Target: a bacterial nucleoside deaminase

Target sequence: MHENDLKFIRIAIDIARRARDKGNHPFGSLLVDEAGNVLLEAENTVTTDRDCTGHAETNLMRLASQKYDRDVLAQCTLYTSTEPCPMCSGAIFWGNVRRVVFGLSQERLYAMIGEADEDVFLLPCRTVFRDVRKPIEVVGPVLEDEAGMVHDGFWV

Starting minibinder sequence: NLEAERTMLTARLAELERKMSRTIRSLKEVDPDDTEERKKLEARKALISKKLTNVTTMLAATEAALAQ

In silico complex, binder last:
């Protein structure tokens, strides 16, 4: 775990708070290059865009792949407030990002939502990435209690 | 803002009631020998029941605040 990982996860949590303030789901993500520069940020936009695929990480990777070459993205780290779902894990893979850091685990998220909910889509991102031919480093949970607080009272 | 909250909670209540109806119907139709599926459906029903109580309480508080 890099020393700056805590800093960037806190930024992802702040982005998640902004998404929630707009009425979207409380998820935020950012892309950081190897020098520590924040290249892009993205929020969940599911509600405001009426887009079931409008997850923070998927929005981020859509924009990033339009702006940067794959070899640039291979040197970046994606920071996200909550562990990527299987859809977002696929977006990260196709975007050629090789390092992912997340705050809140899927397990803790679904405990808040309710594990018996029919919309539970629990498949850890490490499981999605296990057999890929381009290894992706996964770091997390990081600051899990802080990352969870942005969800307080949201999943009614 | 209270009116927006009431609108959201009213829609959420209706959604939860539809989910409960579907879950009860699935419980009536599940194979008696499929213990795993029945256990899942019972857990889902319990979760929806808890959320119905929570949303009903929140809606009552919102309605009371709007009435003053």
């Amino acid at each position: 775990m890099h020393e700056n990982d805590l800093k960037f996860i806190r930024i992802a949590i702040d982005i998640a708070r902004r998404a929630r303030d707009k009425g979207n789901h409380p998820f935020g993500s950012l892309l950081v290059d190897e020098a520590g520069n924040v290249l892009l940020e993205a929020e969940n936009t599911v509600t405001t865009d009426r887009d079931c695929t409008g997850h923070a990480e998927t929005n981020l990777m859509r924009l990033a792949s339009q702006k940067y070459d794959r070899d640039v993205l291979a040197q970046c780290t994606l920071y996200t407030s909550t562990e990527p779902c299987p859809m977002c894990s696929g977006a990260i893979f196709w975007g050629n990002v090789r390092r992912v850091v997340f705050g809140l685990s899927q397990e803790r998220l679904y405990a808040m939502i309710g594990e018996a909910d029919e919309d539970v889509f629990l498949l850890p991102c490490r499981t999605v990435f296990r057999d890929v031919r381009k290894p992706i480093e996964v770091v997390g949970p990081v600051l899990e209690d802080e990352a969870g607080m942005v969800h307080d009272g949201f999943w009614v | 803002n209270l009116e927006a909250e009431r609108t959201m909670l009213t829609a959420r209540l209706a959604e939860l009631e539809r989910k409960m109806s579907r879950t009860i119907r699935s419980l009536k139709e599940v194979d008696p020998d499929d213990t795993e599926e029945r256990k899942k459906l019972e857990a889902r029903k319990a979760l929806i029941s808890k959320k119905l109580t929570n949303v009903t309480t929140m809606l009552a508080a919102t309605e009371a605040a709007l009435a003053q």

All structures and binding outcomes here were computed, not measured.

## Mutant 1

A43→M + L47→V altered the binder's second helix, where A43 grazed target A116 and L47 packed against target G114, A116 and D117. Predicted affinity fell sharply from the starting design, the first parent. No reliable pose emerged; shorter, β-branched valine may have fitted that loop poorly.

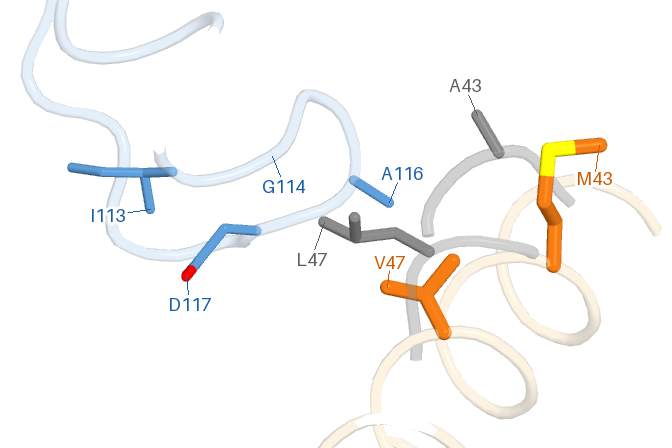
L47→V and A43→M by target I113, G114, A116 and D117, with old side chains gray, new ones orange and target residues blue. The close-ups each come from a single predicted structure, whose polar contacts are dashed; the discussion ignores those that don't recur across predictions.

## Mutant 2

N1→D + S21→A + I48→T replaced residues with no steady target contact. The mutant scored level with the parent, which was kept. The new residues also stayed clear of the target, though binder K19 gained a salt bridge to target D117.

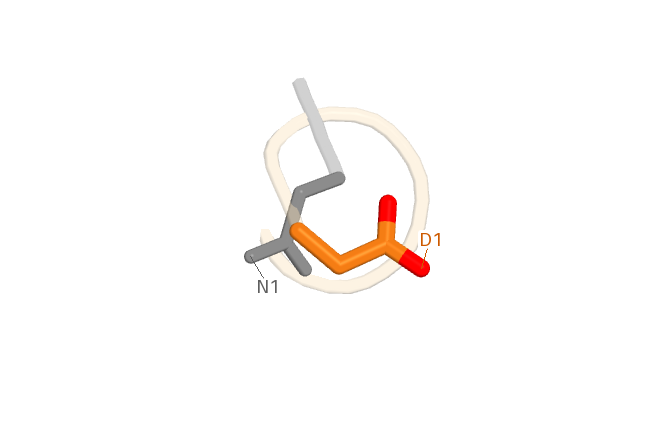
N1→D, with no target residue close enough to draw.

## Mutant 3

R22→K + M58→F changed a first-helix arginine salt-bridged to target E118 and a second-helix methionine resting on target V156. The pair was predicted to diminish binding, and the pose became uncertain. Lysine kept the charge but perhaps lacked arginine's reach, or the rigid phenyl ring fitted badly.

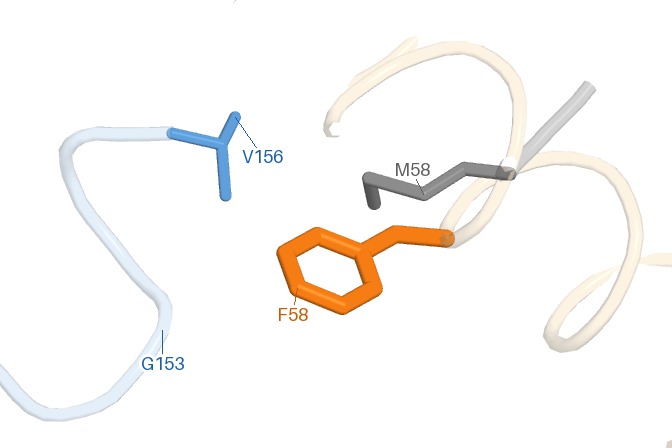
M58→F near target G153 and V156.

## Mutant 4

R12→E + K51→P replaced two residues packed against target V156. R12, in helix 1, also hydrogen-bonded to that residue's backbone; K51, in helix 2, bonded to target I113's backbone and salt-bridged target D117. The changes were computed to be strongly unfavorable, leaving no dependable pose. Losing two positive charges beside an acidic loop probably hurt, and proline may have distorted the helix.

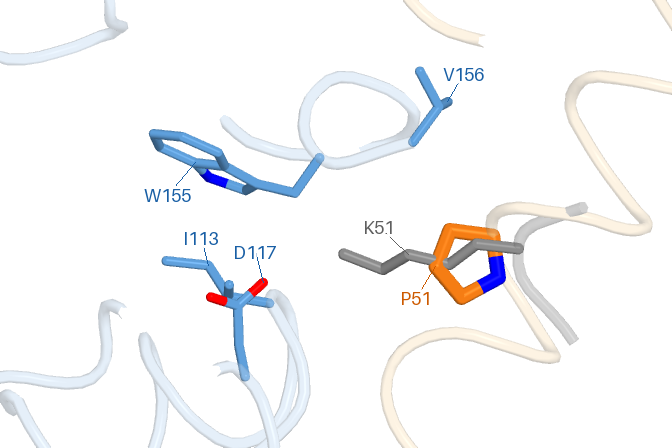
K51→P laid onto the parent's pose, with target I113, D117, W155 and V156.

## Mutant 5

L47→Y + K51→F + M58→W put aromatics along helix 2, replacing contacts with the target's G114–D117 stretch, I113 and V156. The mutant scored far below the parent and could not be placed reliably. The rings may have been too bulky, and none could replace K51's salt bridge.

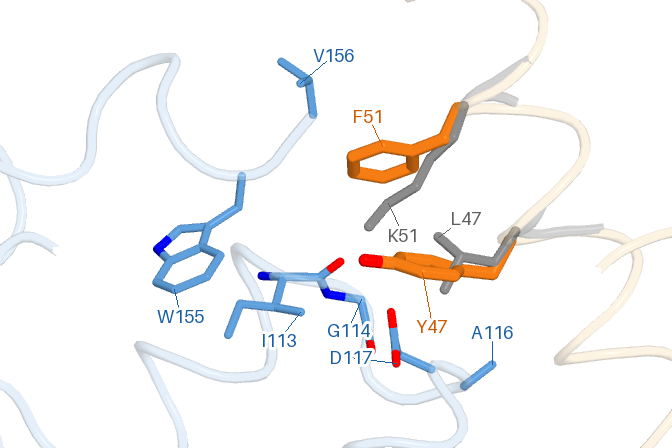
L47→Y and K51→F laid onto the parent's pose, with target I113, G114, A116, D117, W155 and V156.

## Mutant 6

R22→K + L47→M conservatively changed the partner of target E118 and the leucine against target G114, A116 and D117. Predicted affinity fell steeply, with no trustworthy pose. Mutant 3 shared R22→K and lost less, hinting that leucine's shape mattered.

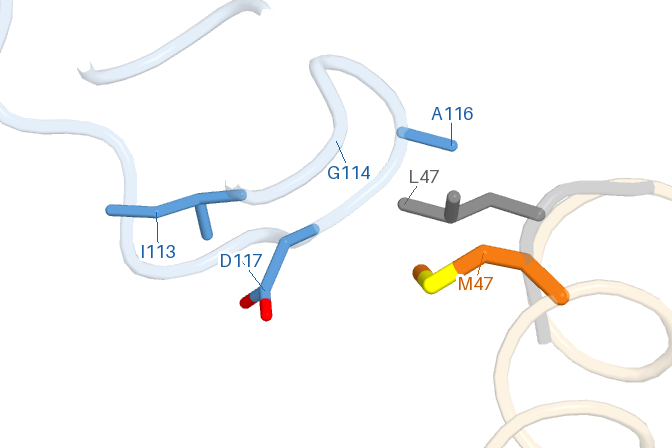
L47→M beside target I113, G114, A116 and D117.

## Mutant 7

R12→E + R44→Q removed arginines that touched target V156 and, from helix 2, target E118. This was computed to be unfavorable, and the placement was unclear. A less positive binder presumably suited the acidic site less well.

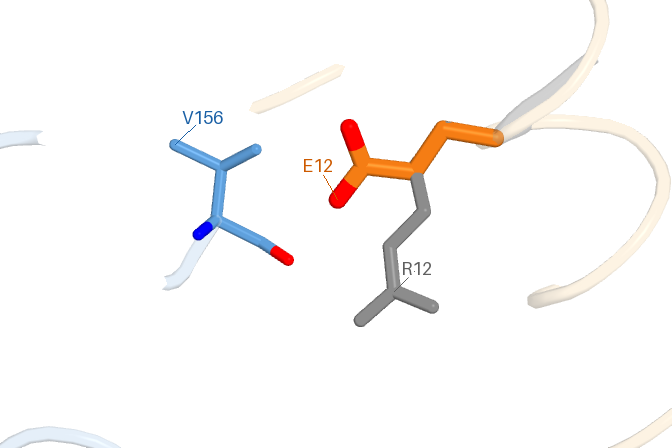
R12→E laid onto the parent's pose, near target V156.

## Mutant 8

R12→E + K19→E + K51→I replaced the arginine on target V156, a first-helix lysine brushing target E118 and D119, and the lysine bridging target D117. The combination was predicted to diminish binding greatly. No convincing pose formed, plausibly because the new glutamates repelled the target's carboxylates and isoleucine could not make lysine's polar bonds.

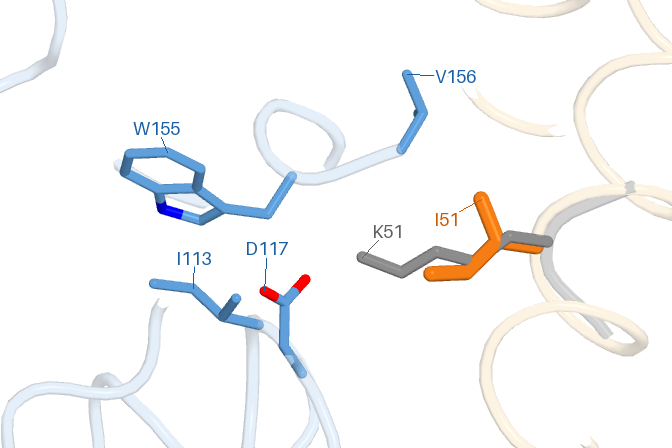
K51→I laid onto the parent's pose, with target I113, D117, W155 and V156.

## Mutant 9

R22→Y + R44→K changed both arginines contacting target E118. The mutant scored below the parent, its pose unresolved. Tyrosine cannot form a salt bridge, and lysine may have been an imperfect substitute for arginine's broad guanidinium group.

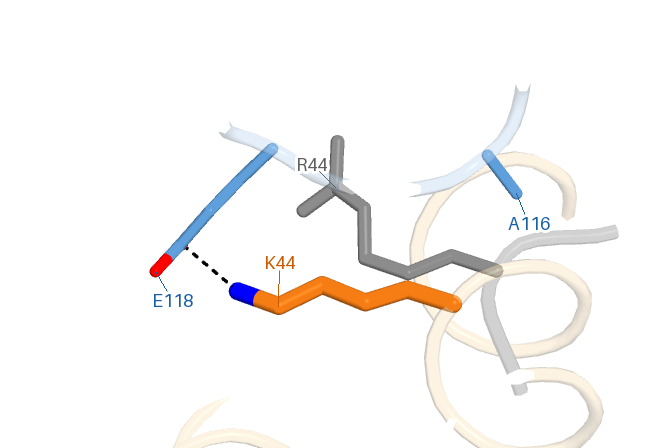
R44→K near target A116 and E118.

## Mutant 10

R12→M + R44→L + K51→V made hydrophobic three residues that contacted target V156, E118, I113 and D117. Predicted affinity fell a long way, and no credible pose was found. Packing alone apparently could not replace their charges and hydrogen bonds.

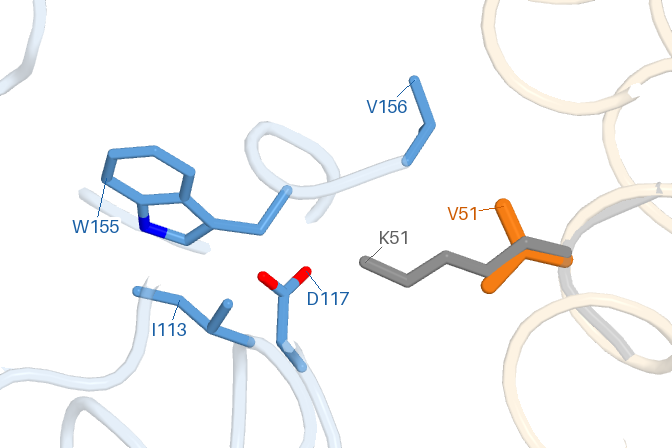
K51→V laid onto the parent's pose, with target I113, D117, W155 and V156.

## Mutant 11

N1→D + A14→P changed the N-terminus and the middle of helix 1, neither in steady contact with the target. The pair was predicted to boost binding greatly, and this mutant became the parent. Neither new residue made steady contact, but binder K19 gained a salt bridge to target D117, and binder N54 a hydrogen bond to target V156's backbone. N1→D had also appeared in the neutral mutant 2, so proline bending the helix is a plausible but untested explanation.

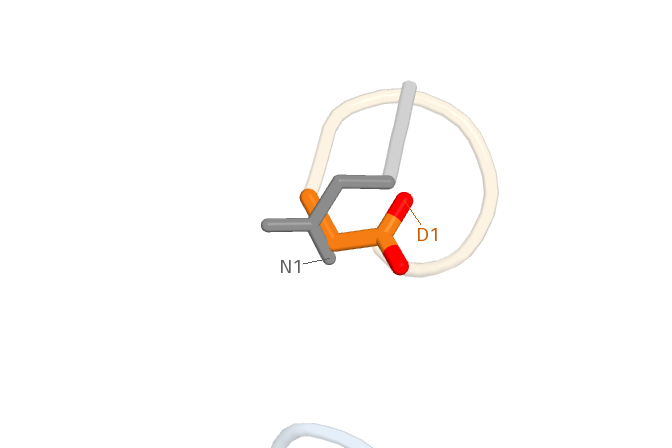
N1→D, with the old binder laid onto the new pose and no target residue close enough to draw.

## Mutant 12

A4→P + D33→E + M58→R changed two noncontacting residues, in helix 1 and the connecting loop, and the methionine on target G153 and V156. Predicted affinity rose, and all three were carried forward. P4 packed on target D21, while binder T7, M8 and A11 settled against target K22, R20 and G23, respectively. R58 hydrogen-bonded to target G153's backbone, despite the like charge of target R20 nearby; E33 made no steady contact. The wider footprint probably outweighed losing binder R44's salt bridge and backbone bonds from binder R12 and N54.

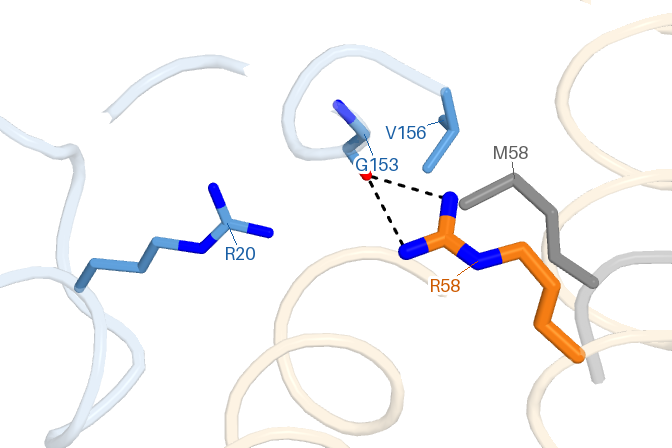
M58→R with target R20, G153 and V156.

## Mutant 13

K40→A + I48→V trimmed two second-helix residues lacking steady target contacts. The mutant scored above the parent and replaced it. Both positions stayed off the interface, so the effect was presumably indirect. Binder R44 regained its salt bridge to target E118, and binder N54 packed on target V156. Binder R12 traded hydrogen bonds with target G23 and T47 for one to target F154's backbone.

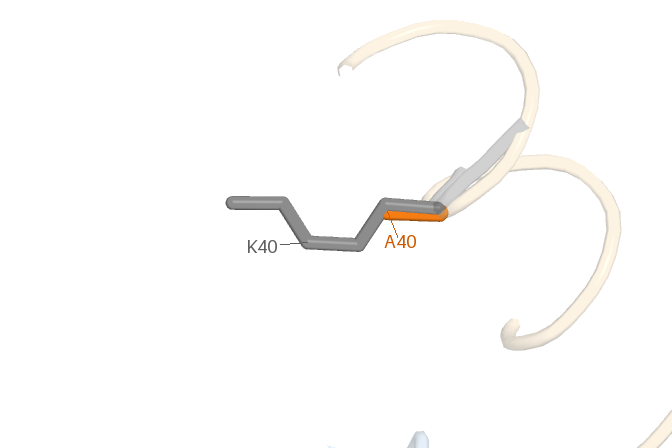
K40→A, with no target residue close enough to draw.

## Mutant 14

R12→L + E15→H + A43→L replaced the arginine on target F154, a first-helix glutamate hydrogen-bonded to target H25 and T47, and the alanine grazing target A116. The changes were computed to be highly unfavorable. L12 still packed on target F154 but lost the backbone bond, H15 made no steady contact, and L43 only skimmed the target. The missing hydrogen bonds were the likely cause.

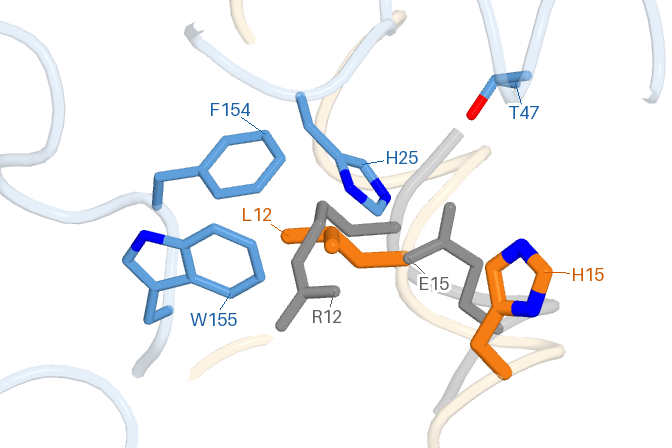
R12→L and E15→H with target H25, T47, F154 and W155.

## Mutant 15

A11→L + K19→E + R44→L changed the alanine against target G23, the lysine bridging target D117 and D119, and the arginine bridging target E118. Predicted affinity fell heavily. L11 merely brushed target T47, E19 faced like charges at target D117 and E118, and L44 packed on those two without a salt bridge. Binder T7, M8 and E15 also lost contacts, suggesting that repulsion or added bulk displaced helix 1.

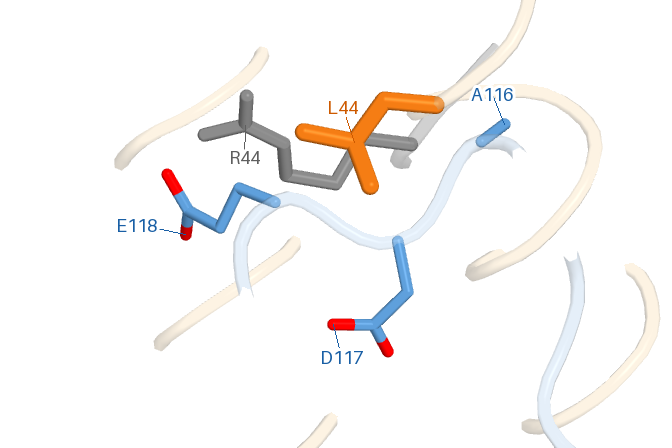
R44→L with target A116, D117 and E118.

## Mutant 16

T7→Y + K19→N replaced the threonine on target K22 and the lysine paired with target D117 and D119. The mutant scored far below the parent. Y7 had no steady contact, N19 hardly reached target E118, and binder P4, M8 and A11 lost their packing. Tyrosine's bulk or the lost salt bridges may have loosened helix 1.

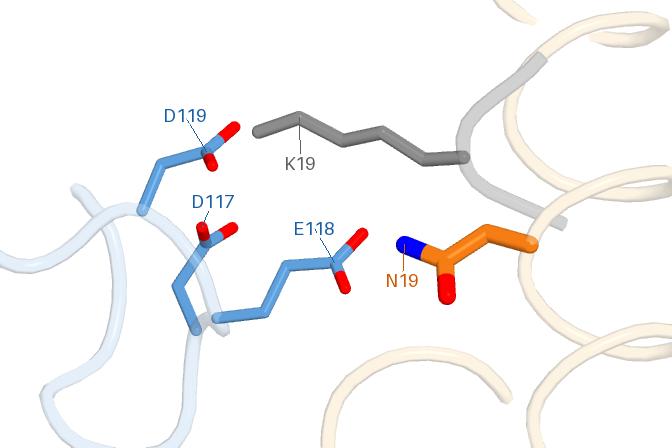
K19→N with target D117, E118 and D119.

## Final design

Mutant 13 was the best overall, with a confidently modelled interface and predicted affinity far above the starting design's.

Final sequence: DLEPERTMLTARLPELERKMSRTIRSLKEVDPEDTEERKALEARKALVSKKLTNVTTRLAATEAALAQ

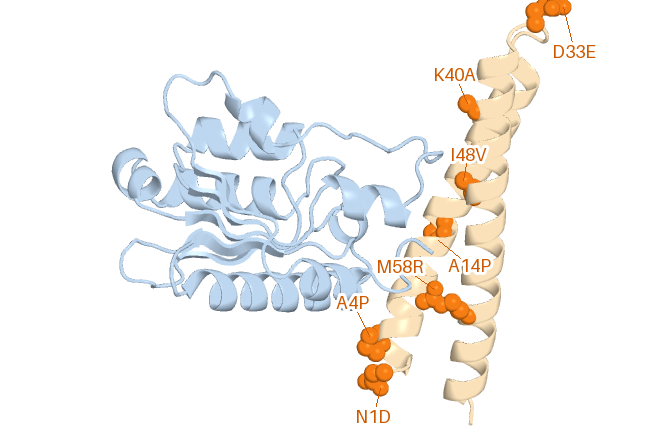
The final complex, with the target pale blue, the binder pale orange and side chains differing from the start as orange spheres.

## What the target wants

Because changes came in groups, single-position preferences are inferences. The predictions favored positive side chains around the target's acidic D117–D119 loop: binder K19, R22, R44 and K51. They also favored hydrogen bonders: binder R12 to target F154's backbone, K51 to the backbones of target I113 and W155, and E15 to target H25 and T47. Binder R58, bonding to target G153's backbone, was compatible with improvement.

Packing was best served by binder L47 against target G114, A116 and D117, with N54 and V55 on target V156. Compact P4, T7 and A11, together with M8, lined the target's R20–G23 stretch, and P14 may have helped shape that helix.

The predictions argued against acidic or hydrophobic replacements for the basic residues, and against bulk at binder positions 7 and 11. Every mutant that replaced binder L47 or K51 suffered a large predicted loss.